# Designing a minibinder for an Anaerostipes MarR regulator

The target is a MarR family transcriptional regulator from Anaerostipes.

Target sequence: MNQEREIGTRFKHIHDKFTQHMNQKLRCLNVTYSQMELLLFLAEHQDRKITQKDIGEFMKVKHSTVIGILRRLEAKGFLYCVVDEENKRCRNVILTQKGLGLKCEMEAHRREEEQRIRRALSEEDSHKLYELLGKVLESLE

Starting binder sequence: SAWDRERRRLFERFDRLYALVSDLLKFGFISEEEAREMRRELDAAFARIYRALRRLFGVEEDEEQ

Structure prediction before any mutation:
């Protein structure tokens, strides 16, 4: 079947395996991989206001998907949303101390998975792969 | 809104308690096991109070979507 040589099929398999692996590692922290990405984004930008729109742009997902993720994270106590006083159609997202407390462990898991990928490749191939993936991503935007 | 103010107050109060547990661990007054237990107790209390607060202000949950 031609599917066994299709780049898109390989992307799906890599995504599924990576997500499964990350979710297993993150289970003890009570977060999924998508939730970790959002929490780390907030942790890396604590010095400025981050809106729900900013999160949608960062994660490259629909607004409704962002709202769903945020509601689950708020219920777990990791963050909360407040109305922006200067623009009441915008909601700011505030990371709690509980959410911030996960930063180091989440970063460690992310680094471990990045190293796992890089160990499968040479330094030259890793650089080339990163650049090629960037081109493909841009074409899909 | 009154809901937004009380929700914010709840998170701010629990943030201070989480910070205190972290400080106690950092300075060696409690073990890592004790800190985990205290955080579990704080998590349970937060969940109960947050639920009660939502009912008081008539805010229904959409978390099962």

All structures and binding outcomes here are computed predictions, not measurements.

## The face of the first helix

Q: Trial 1. Is the R7K, F11L, D15F variant predicted to lose affinity for the target?

A: Yes, heavily, so the starting design remains the template, the best design so far. In its first helix, Arg7 forms a salt bridge with target Glu74 and a hydrogen bond to the backbone of target Cys81. The binder's Phe11 rests against target Glu74, Gly77, Leu79, Tyr80 and Thr96. Its Asp15 meets target Thr96 and Gln97, hydrogen bonding to the latter's backbone. The variant cannot be placed reliably on the target, and no single substitution can be blamed.

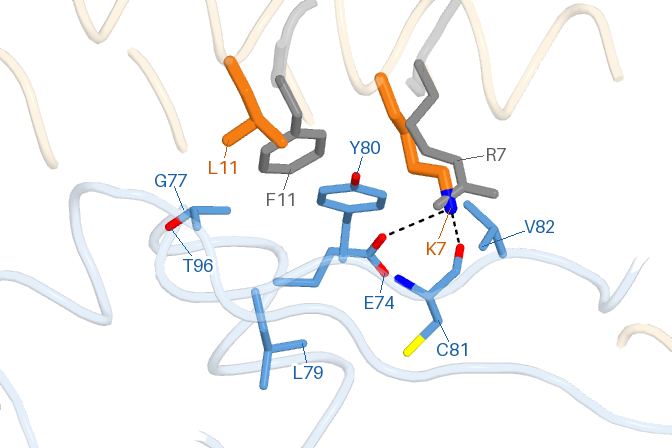
F11L and R7K near target Glu74, Tyr80, Cys81 and Thr96, with old side chains gray, new ones orange and target residues blue. Each close-up shows one of several predicted models, with close polar atoms joined by dashes; the discussion ignores those that don't recur across predictions.

Q: Trial 2. Going by the prediction, would you keep the Y18W variant or drop it?

A: Keep it; predicted binding improves, and Y18W joins the template. Tyr18, on the first helix, touches target Lys98. Tryptophan retains that contact and reaches target Gln97, while the binder's Phe14 also comes to meet Lys98. The larger ring probably covers more of the carbon-rich stems of these polar side chains.

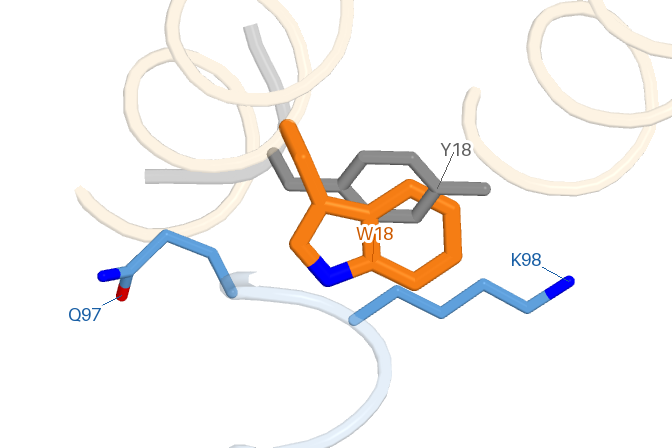
Y18W beside target Gln97 and Lys98.

Q: Trial 3. Would ordering R8W be expected to give me a better binder than I have now?

A: No, an equivalent one is predicted, and the template is unchanged. Arg8, on the first helix, lies against Tyr80 and Val82 in a target strand. Tryptophan keeps only Tyr80, so the bulky ring seems to offer no net advantage here.

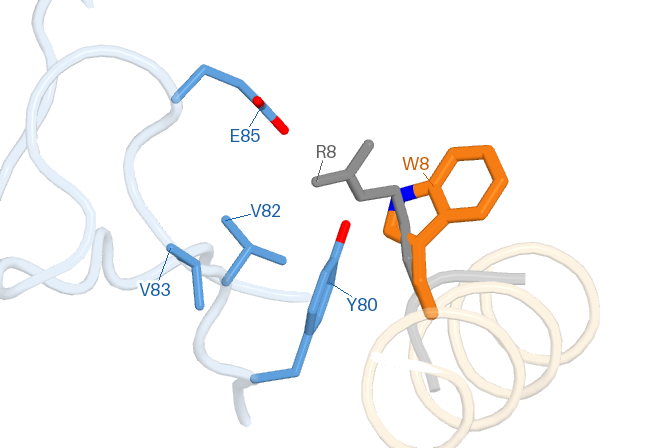
R8W with target Tyr80, Val82, Val83 and Glu85.

Q: Trial 4. Does D15L sacrifice predicted binding strength?

A: Yes, a great deal, and the template keeps Asp15. With leucine, no reliable binding arrangement emerges. Leucine's side chain cannot accept the hydrogen bond from the backbone of target Gln97, and may leave that polar group covered but unpaired. Phenylalanine has the same limitation, which could account for trial 1.

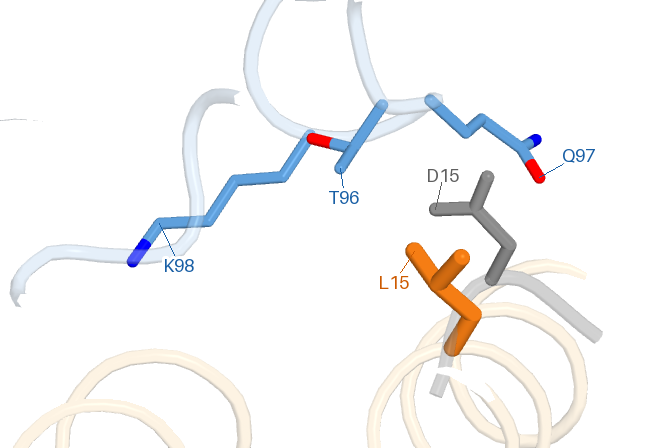
D15L next to target Thr96, Gln97 and Lys98.

## The helices and the tail

Q: Trial 5. How does the R7K, Q65R variant compare with the template in predicted affinity?

A: It outperforms the template, and both substitutions are carried forward. Like arginine, the binder's Lys7 pairs with target Glu74 and bonds to the Cys81 backbone, though it too sits near the like charge of target Arg91. It also lies snugly against Glu74.

At the end of the binder's tail, Gln65 has no lasting contact, whereas Arg65 makes a backbone hydrogen bond with target Arg72. The binder's Asp4 also gains contact with target Val82 and a hydrogen bond to the Val83 backbone. Either substitution could be responsible for the improvement.

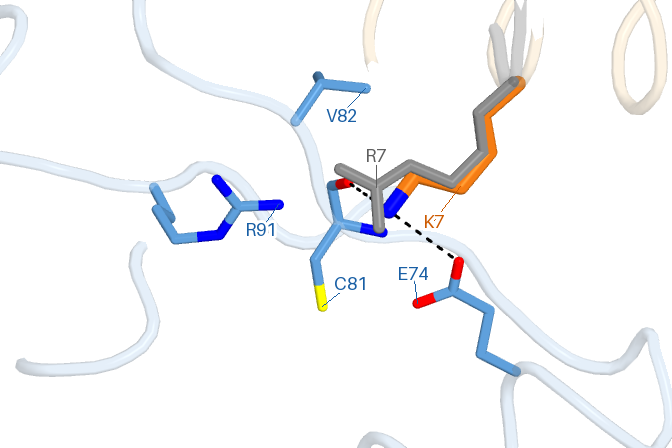
R7K among target Glu74, Cys81, Val82 and Arg91.

Q: Trial 6. How should the F46H, Y50F, D62P variant be ranked against the template in predicted binding?

A: Above it, so this variant becomes the template. On the second helix, Phe46 rests on target Gly77, which His46 only grazes. Phe50 gives up tyrosine's hydrogen bond to target Glu74 but keeps the ring against Glu74 and Ala75. In the tail, Asp62's salt bridge with target Arg71 gives way to Pro62 nestling against Arg71, Arg72 and Ala75.

The binder's Glu60 and Arg65 gain backbone hydrogen bonds with target Arg71 and Lys76 respectively, while its Phe14 leaves Gly77. Proline may steady the tail against this target helix, but the credit belongs to the three substitutions together.

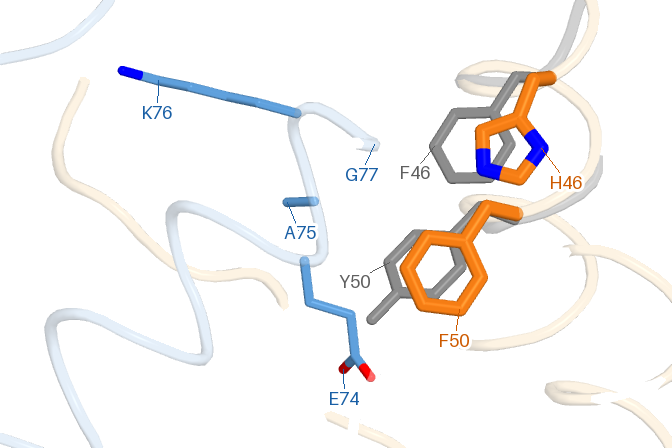
Y50F and F46H facing target Glu74, Ala75, Lys76 and Gly77.

Q: Trial 7. Is the D15N, S22N, F29E variant predicted to lose affinity?

A: No, predicted affinity is preserved, and the template stands. The binder's Asn15 meets target Thr96 and Gln97 and keeps the backbone hydrogen bond. This suggests that the site needs a small hydrogen bond acceptor more than a negative charge. Binder positions 22, in the first helix, and 29, in a loop, make no regular contact before or after.

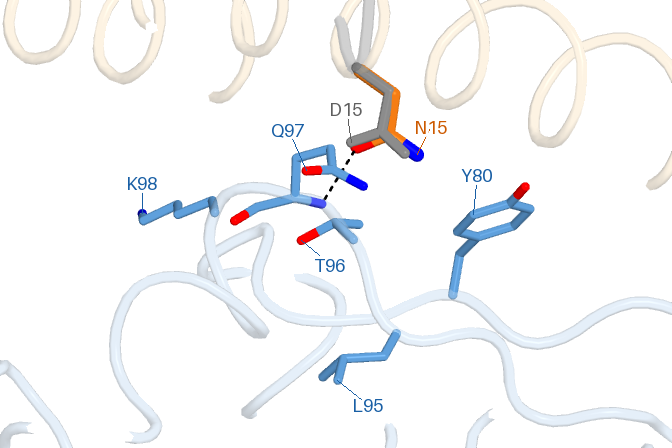
D15N near target Thr96, Gln97 and Lys98.

Q: Trial 8. On the modelled result, would you keep the K7N, R8K variant or drop it?

A: Drop it; predicted binding suffers badly. The binder's Asn7 loses lysine's links to target Glu74 and Cys81, and Lys8 loses arginine's contact with target Val82. The binder moves, and Asp4, Glu60 and Pro62 each give up a contact. Short, neutral asparagine is the likelier cause, since position 8 accepted tryptophan, but neither substitution is tested alone.

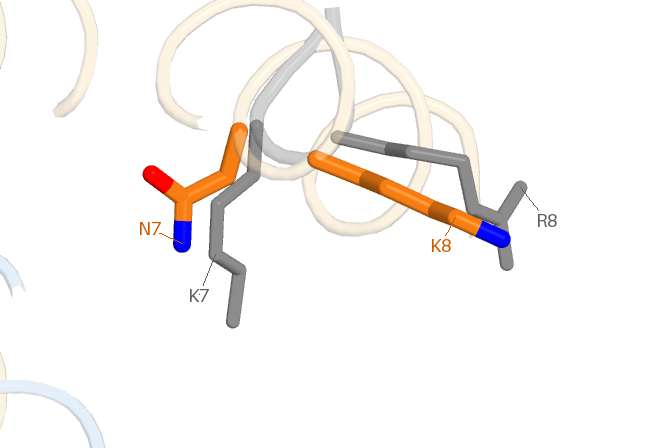
K7N and R8K, with the old binder laid onto the new pose and no target residue close enough to draw.

Q: Trial 9. Would ordering F50D give me a better binder, according to the model?

A: No, a worse one is predicted, so Phe50 stays. Its ring lies against target Glu74 and Ala75, whereas aspartate holds neither. The binder slips, losing the hydrogen bonds from Asp4 to target Val83 and from Glu60 to target Arg71, along with Pro62's contact with Arg71. Aspartate probably offers too little nonpolar surface and may be repelled by Glu74.

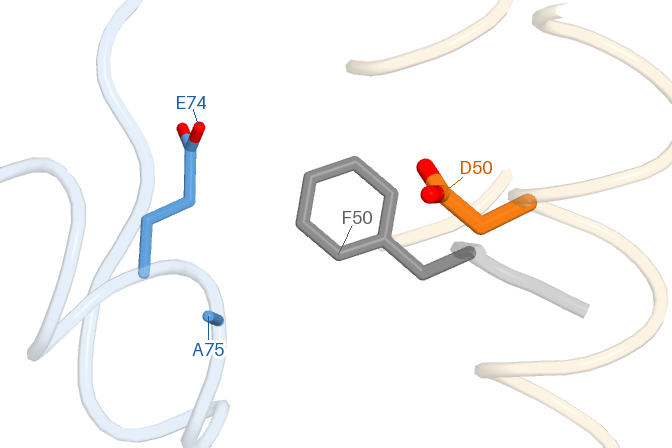
F50D opposite target Glu74 and Ala75.

Q: Trial 10. Does D15N with E63D sacrifice binding strength in the prediction?

A: No, predicted strength is preserved, and neither substitution is adopted. The binder's Asn15 again reproduces aspartate's contacts with target Thr96 and Gln97. In the tail, Glu63 has no persistent partner, and Asp63 only brushes target Arg72. The binder's Phe14 regains target Gly77 without evident benefit.

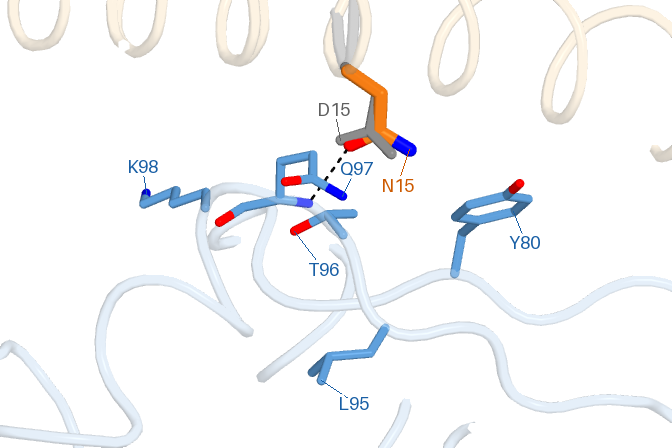
D15N alongside target Thr96, Gln97 and Lys98.

## Around the edges of the interface

Q: Trial 11. How does the E64S variant compare with the template in computed affinity?

A: It matches the template closely, and Glu64 is retained. This tail residue leans on target Arg72 and forms a salt bridge with it, and serine does neither. The charge pair seems to contribute little, perhaps because water competes for both partners.

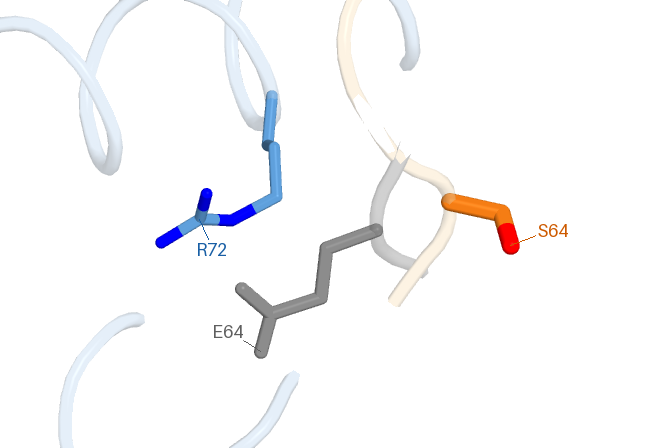
E64S near target Arg72.

Q: Trial 12. Where should the S22N variant rank against the template in predicted binding?

A: Level with it, so nothing changes. Neither serine nor asparagine at this first-helix position engages the target consistently, in agreement with trial 7.

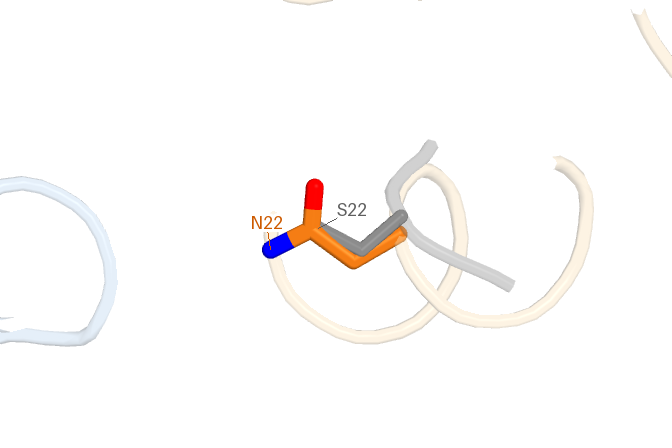
S22N, with no target residue close enough to draw.

Q: Trial 13. Is the F50H, E64I variant expected to lose affinity?

A: Yes, a large loss is predicted, and the template holds. The binder's His50 loses the ring contact with target Glu74 and Ala75. Its Ile64 gives up target Arg72 and only skims Ala75. The binder shifts, Glu60 loses its bond to target Arg71, and Pro62 leaves Arg72 and Ala75. Since serine was tolerated at 64 and aspartate was unfavorable at 50, the smaller, more polar histidine ring is the main suspect, although isoleucine may contribute.

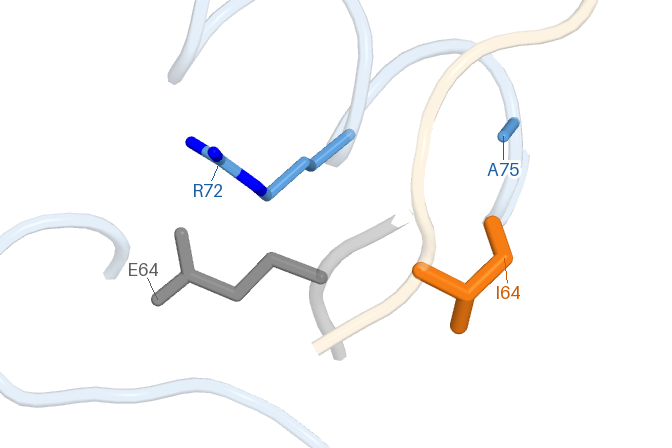
E64I beside target Arg72 and Ala75.

Q: Trial 14. Judging by the prediction, would you keep the D4L variant or drop it?

A: Drop it; predicted binding suffers severely. Near the start of the first helix, Asp4 touches target Val82, hydrogen bonds to the Val83 backbone and forms a salt bridge with Arg91. Leucine keeps none of these, and the binder sits differently on the target. Asp4 probably anchors this end of the helix, and may also offset the repulsion between the binder's Lys7 and Arg91.

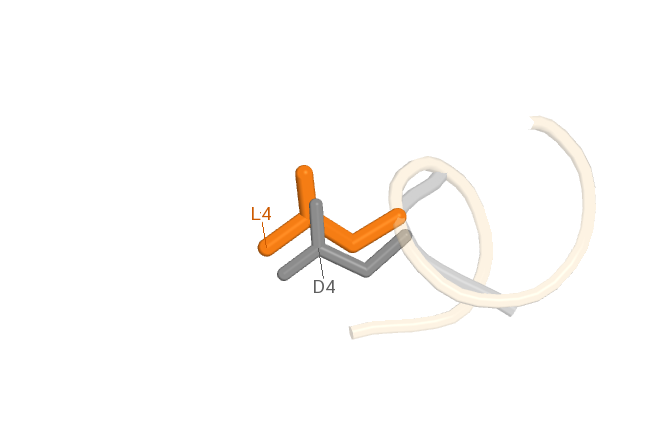
D4L, with the old binder laid onto the new pose and no target residue near enough to show.

Q: Trial 15. Would ordering D15N, R36K, E63D be expected to give me a better binder?

A: No, an equivalent one is predicted, and the template stays. The binder's Asn15 keeps the bond to target Gln97, and Asp63 again just grazes target Arg72. Position 36, on the second helix, stays out of contact as arginine or lysine. The binder's Asp43 settles against target Lys98 with no apparent gain.

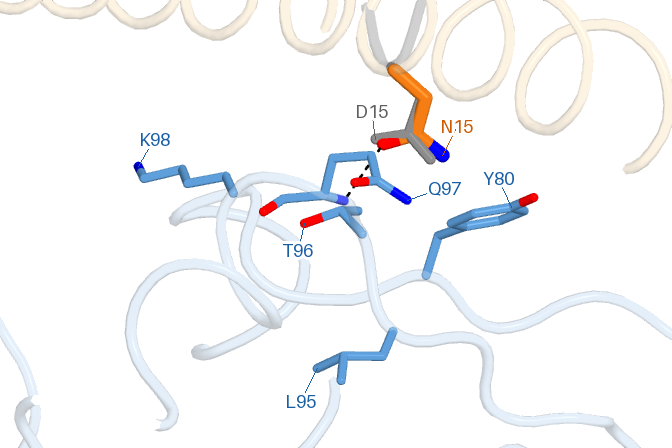
D15N with target Thr96, Gln97 and Lys98.

Q: Trial 16. Does D4P with E64F sacrifice modelled binding strength?

A: Yes, by a wide margin, so neither is carried forward. The binder's Pro4 loses aspartate's contacts with target Val82, Val83 and Arg91. The binder takes up another orientation, with Phe64 away from target Arg72 and against Gln97 and Gly101. Losing Asp4 could be enough, as in trial 14, though the new ring may also favor this other placement.

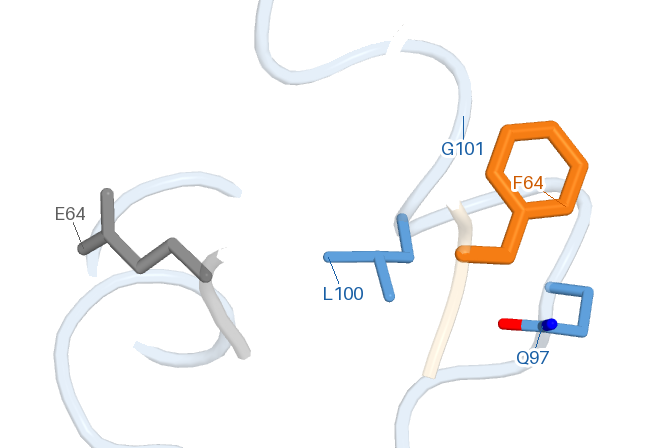
E64F near target Gln97, Leu100 and Gly101, with the old binder laid onto the new pose.

## What this target wants from a binder

The best design comes from trial 6 and carries R7K, Y18W, F46H, Y50F, D62P and Q65R. It is predicted to bind far better than the starting design, with a confidently modelled interface.

Final binder sequence: SAWDREKRRLFERFDRLWALVSDLLKFGFISEEEAREMRRELDAAHARIFRALRRLFGVEEPEER

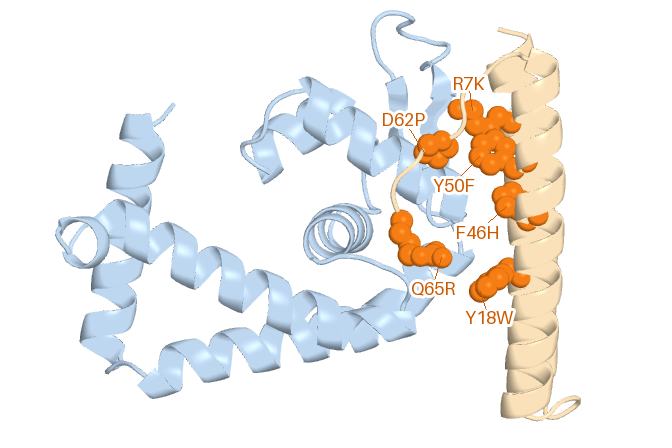
The whole final complex, with the target pale blue, the binder pale orange and side chains that differ from the start as orange spheres.

Along the binder's first helix, the predictions favor polar anchors that reach the target's backbone. These are aspartate at 4 for Val83 and nearby Arg91, lysine or arginine at 7 for Cys81 and nearby Glu74, and aspartate or asparagine at 15 for Gln97.

They also favor aromatic rings on the binder: tryptophan at 18 against target Gln97 and Lys98, and phenylalanine or tyrosine at 50 against target Glu74 and Ala75. Phe11 sits centrally against target Glu74, Gly77, Tyr80 and Thr96, though it is never changed alone.

The favored tail has Pro62 against target Arg71, Arg72 and Ala75, with backbone hydrogen bonds from Glu60 and Arg65, although Pro62 and Arg65 each arrive with other substitutions. Binder positions 8, 22, 29, 36, 63 and 64 each tolerate at least one replacement.

The predictions argue against nonpolar side chains at binder positions 4 and 15 and aspartate at 50. Less certainly, they also disfavor asparagine at 7 and histidine at 50.